Side-chain substitutions in a minibinder against PqqD

The binder covered a surface of helices, strands and connecting loops on coenzyme PQQ synthesis protein D (PqqD) from Listeriaceae, where aromatic and aliphatic side chains lay among charged ones.

Target sequence: MRKKERRNMLEEIPVLKDDLVLEVADQEKYLIVPRSAWLERVATKLLKQPTERRIKLDEHGYFILSQMDGETSIPEMEERFSRTFGNEDGMSLSRLVRFLQIMDSYSWLKWKRG

Starting 78-residue binder: MTDSEIAEALLEIAEEKGLADAIVASDGHIDYEAQLNGEYGFGISEMNFIAQERFPEVSDERIDRILKEVKRRARERQ

All structures and effects on binding were computed predictions, and none was measured. Each mutant carried substitutions in the binder and was compared with the current lead, initially the starting design.

1. F42->I/E46->R/Q52->A. F42 sat in a pocket of target H60, G61, I64, F81, R95, L96 and F99, E46 formed a salt bridge with target R98, and Q52 contacted target R53 and I55. Predicted binding was greatly reduced, and the binder could not be placed reliably. An underfilled pocket or repulsion between arginines could have been responsible.

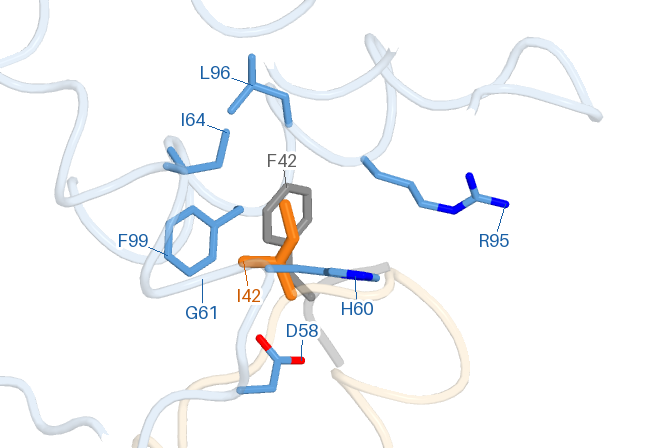
F42->I, with the old side chain gray, the new one orange, and target residues including H60, I64 and F99 blue. Here and below, any dashes link polar atoms that lie close in one sampled model; a bond that most other predictions lack is treated as absent in the text.

2. E46->W/V58->T. Besides pairing with target R98, E46 lay against target F99 and I102, while V58 grazed target Q49. The mutant was predicted to bind far worse. No dependable complex emerged, perhaps because tryptophan added bulk and removed a complementary charge.

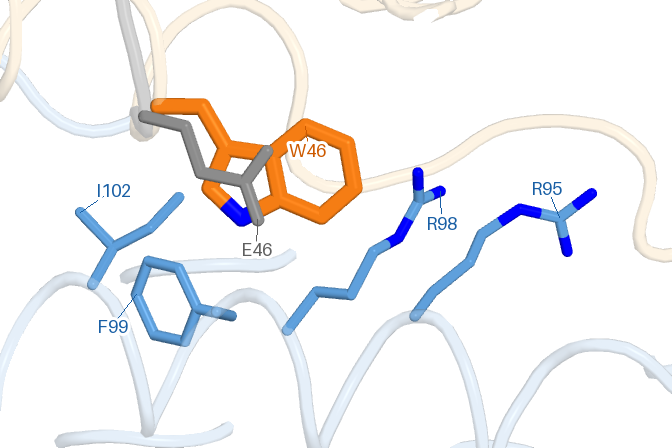
E46->W beside target R95, R98, F99 and I102.

3. E57->D/D64->P. Loop residue E57 touched target L47 and Q49, and D64, in helix 4, paired with target K56. The combination was predicted to be very harmful, leaving the binder's position uncertain. Proline cannot form a salt bridge and may also have distorted the helix.

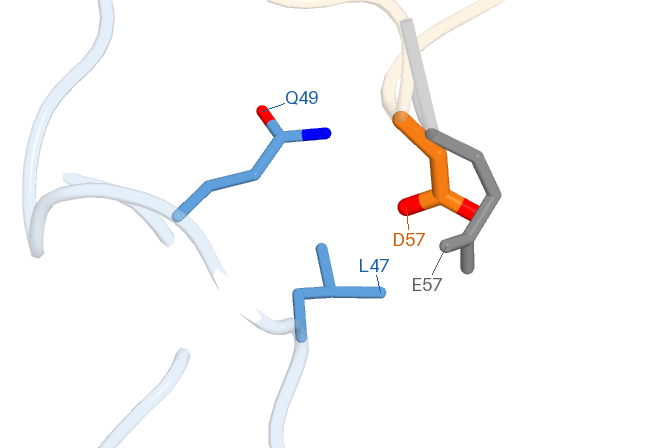
E57->D laid onto the lead's pose, near target L47 and Q49.

4. D31->N/E39->D/Q52->A. D31 had no persistent partner, E39 brushed target R95, and Q52 met target R53 and I55. Predicted binding was improved, and this mutant became the current lead. The D39 backbone hydrogen-bonded to target R95, although its charge approached target D89, and N31 remained free. A52 kept both contacts, suggesting that the glutamine amide was dispensable, but no single substitution could be credited.

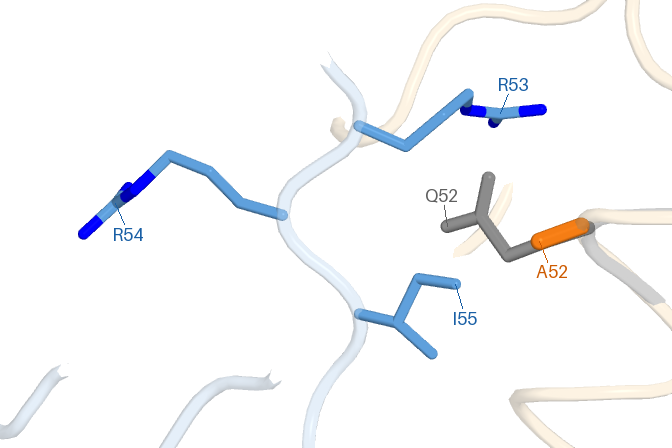
Q52->A beside target R53, R54 and I55.

5. L19->Y/F42->H/P56->E. L19 lightly touched target R98, F42 filled its pocket, and P56 contacted target R35 and L39. Predicted binding fell sharply. No credible arrangement was found, possibly because the more polar histidine suited the largely nonpolar pocket poorly.

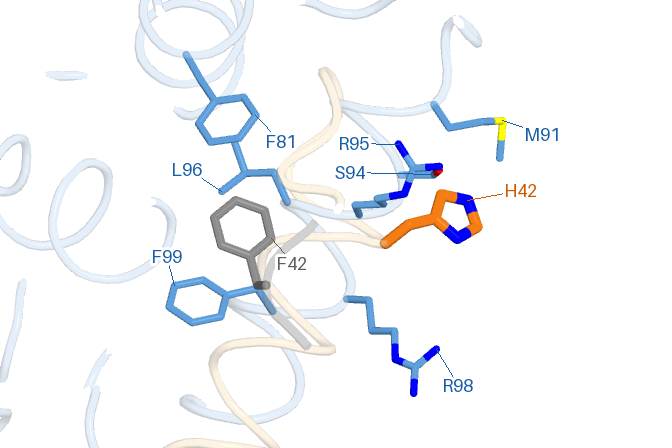
F42->H laid onto the lead's pose, near target F81, R95, L96 and F99.

6. F49->I/E57->Q/D60->V. F49 nestled among target L31, I55, L57, F99, M103 and W108, E57 bonded to target Q49, and D60 engaged target R53 and R54. This mutant was predicted to bind worse. I49 reached only target Y106 and W108, Q57 disengaged, and V60 lacked the salt bridge to target R53. Lost hydrophobic packing and charge pairing probably both contributed.

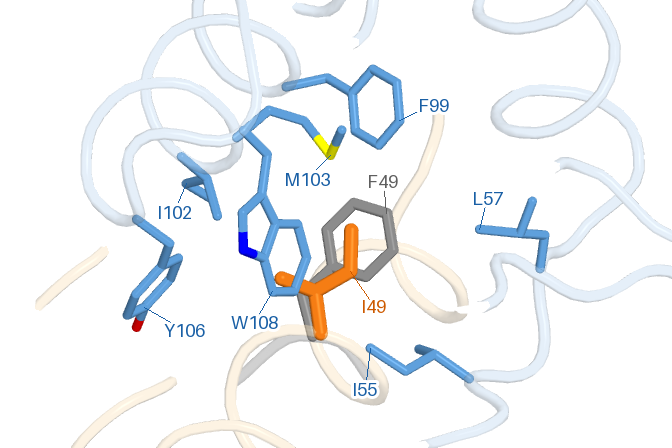
F49->I among target I55, L57, F99, Y106 and W108.

7. A52->F/V58->Q/D60->L. All three original residues contacted target R53, and A52 also rested against target I55. The set was predicted to be severely harmful, and docking became unreliable. Phenylalanine may have crowded the target strand, while leucine could not replace the aspartate's charge.

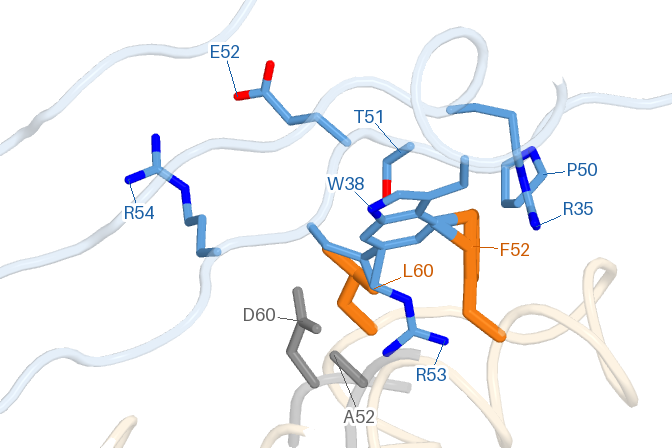
D60->L and A52->F near target R35, E52, R53 and R54.

8. H29->K/I30->G/L36->S. Of these loop residues, only L36 reached the target, skimming its H60 and F85. The mutant was predicted to bind better and replaced the current lead. G30 formed a backbone hydrogen bond with target E59, S36 bonded to target E88, and K29 grazed target E28. The unchanged binder Y32 also engaged target D58 and E59, so a more flexible, polar loop may have settled closer.

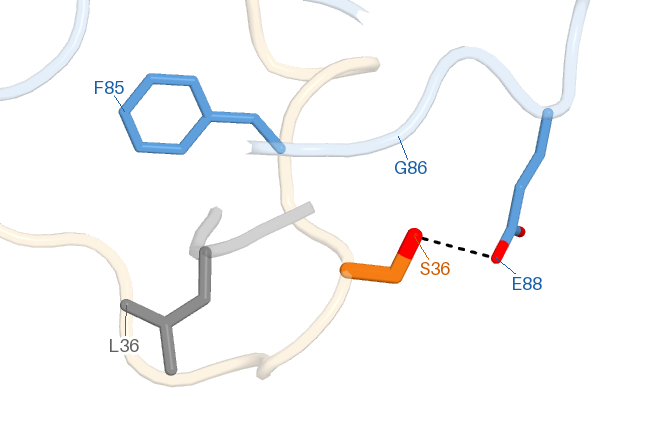
L36->S near target F85, G86 and E88, with the old binder laid onto the new pose.

9. G38->M/F42->H/I50->V. G38 shared a backbone hydrogen bond with target F85, F42 occupied its pocket, and I50 just reached target Y106. A large reduction in binding was predicted. M38 lay against target F85 and G86 without that bond, H42 lost target G61 and L96, and V50 stayed marginal. Poorer pocket filling and a disturbed loop were plausible causes.

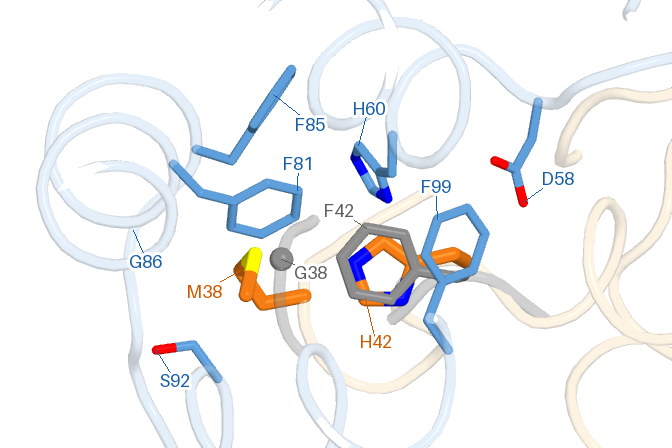
F42->H and G38->M near target H60, F81, F85 and F99.

10. Y32->W/E53->D. Y32 hydrogen-bonded to target D58 and lay along target E59 and H60, while E53 rested on target Y106 and W108. Predicted binding was much reduced. W32 kept only packing against target D58, and D53 lost target W108 but paired with target R41. That salt bridge apparently could not offset the lost packing and loop hydrogen bonds.

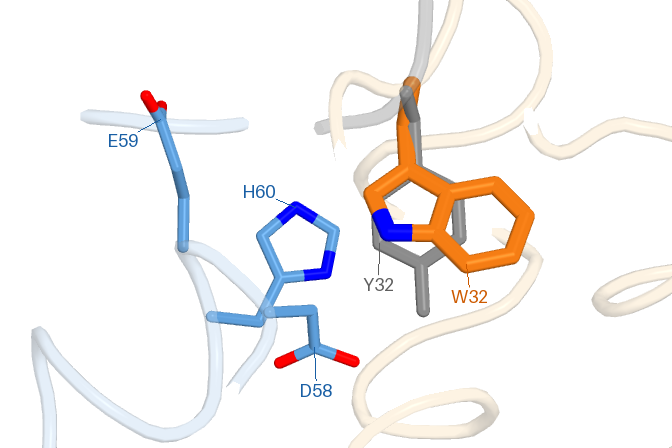
Y32->W beside target D58, E59 and H60.

11. F49->E/V58->K/D64->W. F49 occupied its hydrophobic site, the V58 backbone bonded to target R53, and D64 paired with target K56. The mutant was predicted to bind much worse and had no well-defined placement. Burying a carboxylate among nonpolar residues was a likely penalty, alongside the removed salt bridge.

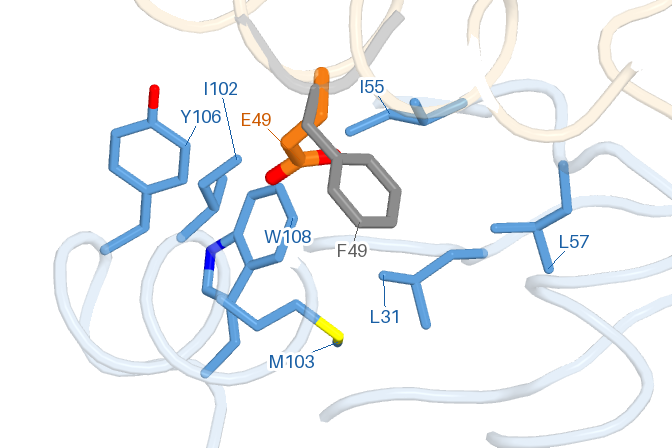
F49->E laid onto the lead's pose, among target L31, I55, M103 and W108.

12. N31->F/F42->D/I44->R. N31 brushed target E59, F42 filled its pocket, and I44 contacted target D58. Together these were predicted to be highly harmful. The binder shifted, F31 met target R95, R44 scarcely reached target D58, and D42 held no lasting contact. Aspartate was presumably too small and too charged for the pocket.

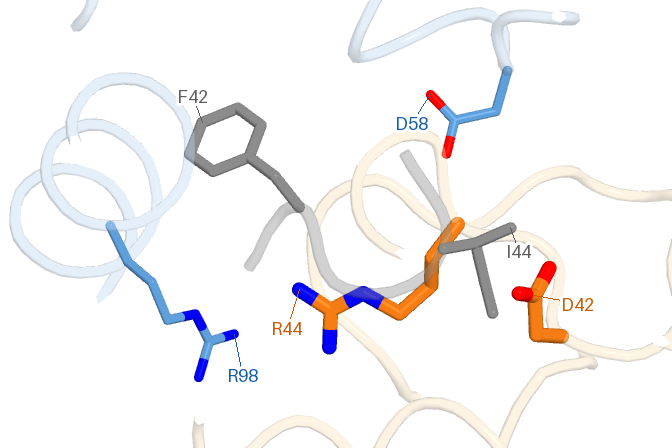
F42->D and I44->R near target D58 and R98, with the old binder laid onto the new pose.

13. K17->Q/I44->S/A52->P. The original residues made backbone hydrogen bonds to target R98, D58 and R53, respectively. Predicted binding dropped steeply, and the interface was unresolved. Proline may have disrupted helix 3, and serine offered less packing surface than isoleucine.

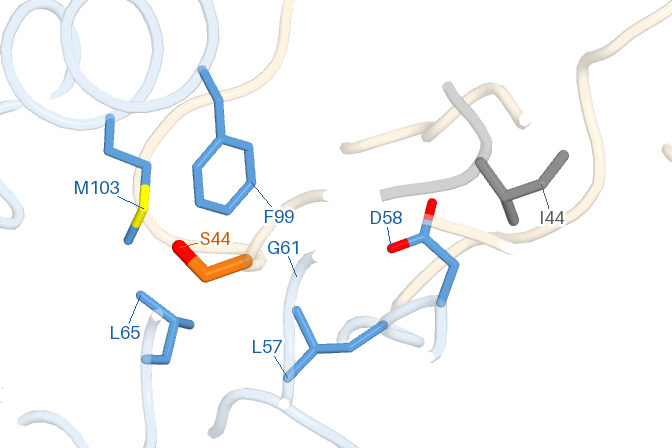
I44->S laid onto the lead's pose, near target L57, D58 and G61.

14. F49->Y/P56->I. F49 was surrounded by hydrophobic target residues, and P56 touched target R35 and L39. Far worse binding was predicted, with no trustworthy complex. The added hydroxyl may have been costly to bury, or the loop may have needed proline's rigidity.

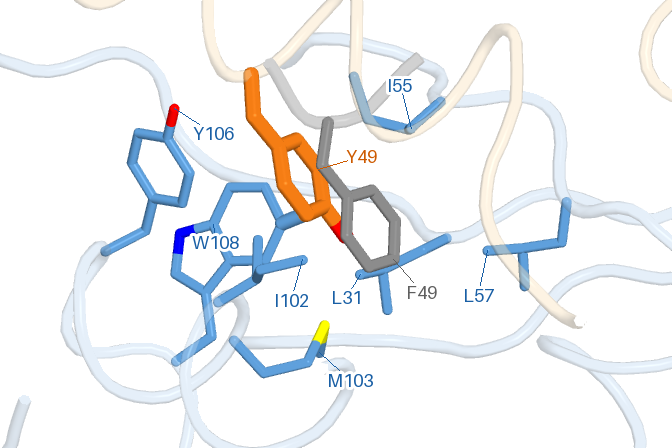
F49->Y among target L31, I55, L57, M103 and W108.

15. K29->H/E46->F/V58->Y. K29 grazed target E28, E46 paired with target R98, and the V58 backbone bonded to target R53. Predicted binding was strongly reduced. H29 was free, Y58 kept the bond, and F46 lay against target R98, F99 and I102. The missing salt bridge probably mattered, although binder G30 and Y32 also lost their bonds to target E59.

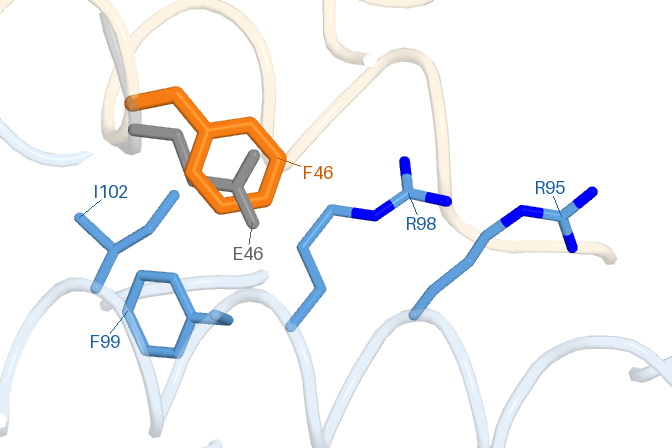
E46->F beside target R95, R98, F99 and I102.

16. Y32->R/E53->I/D64->T. Y32 spanned target D58 to H60, E53 touched target Y106 and W108, and D64 paired with target K56. The substitutions were predicted to be harmful. I53 preserved its packing, but R32 only skimmed target T84 and F85, and T64 hardly reached target K56. This pointed to lost loop contacts and charge pairing.

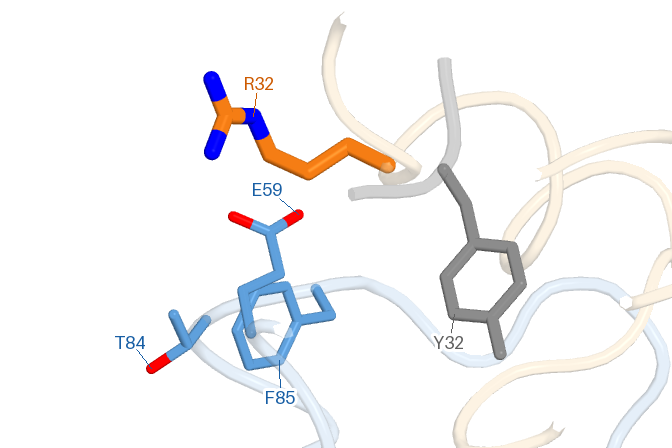
Y32->R near target E59, T84 and F85, with the old binder laid onto the new pose.

17. I44->V/D64->E. I44 met target D58 through packing and a backbone hydrogen bond, and D64 formed a salt bridge with target K56. The pair was predicted to be helpful, giving a new current lead. Both interactions survived, and the backbone of binder G28 gained a bond to target K56, although E64 approached the like-charged target E28. Such similar contacts did not clearly explain the gain.

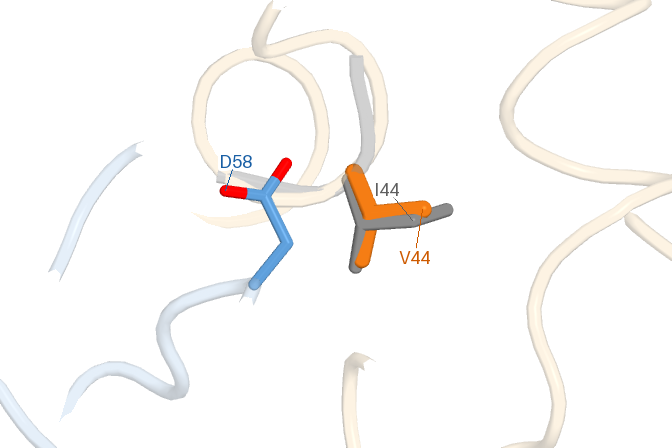
I44->V beside target D58.

18. A52->F/P56->Y. A52 lay against target R53 and I55, while P56 made glancing contact with target R35, Q49 and R53. The mutant was predicted to bind far worse and could not be positioned with confidence. As in mutant 7, an aromatic ring at binder position 52 may have been too bulky.

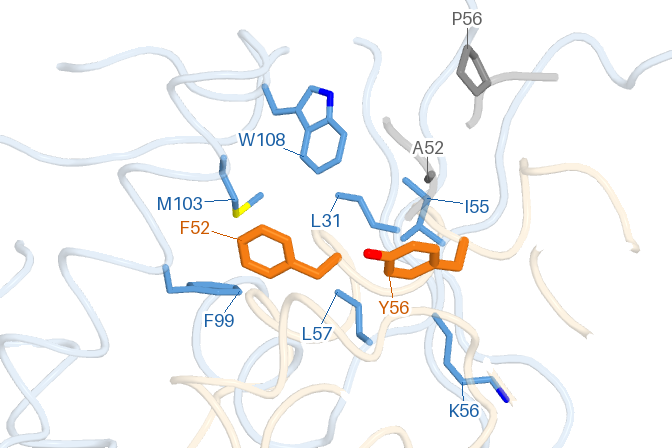
A52->F and P56->Y laid onto the lead's pose, with target I55, K56, L57 and W108.

The best design was mutant 17, which also carried the substitutions of mutants 4 and 8. Its interface was modelled with confidence, and it was predicted to bind far better than the start.

Final sequence: MTDSEIAEALLEIAEEKGLADAIVASDGKGNYEAQSNGDYGFGVSEMNFIAAERFPEVSDERIERILKEVKRRARERQ

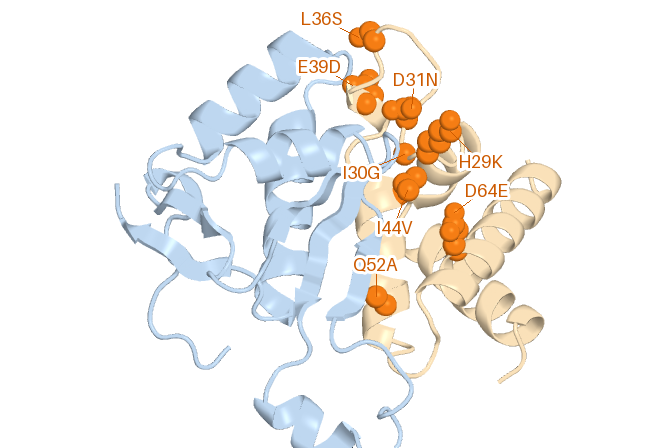
The final complex, with the target pale blue, the binder pale orange, and side chains differing from the start as orange spheres.

Because substitutions were always combined, the preferences at individual positions remained inferences. The predictions favored a binder whose helix 3 placed F42 and F49 in the target's two hydrophobic sites, with acidic residues at binder positions 46, 60 and 64 facing target R98, R53 and K56, respectively. They also favored a binder loop with G30, Y32, S36 and G38 hydrogen-bonding to target D58, E59, F85 and E88, and compact side chains at binder V44 and A52. They disfavored smaller, more polar or charged replacements for either phenylalanine, loss of the salt-bridging acids, replacement of Y32 or P56, an aromatic ring at position 52, and proline within the binder's interface helices.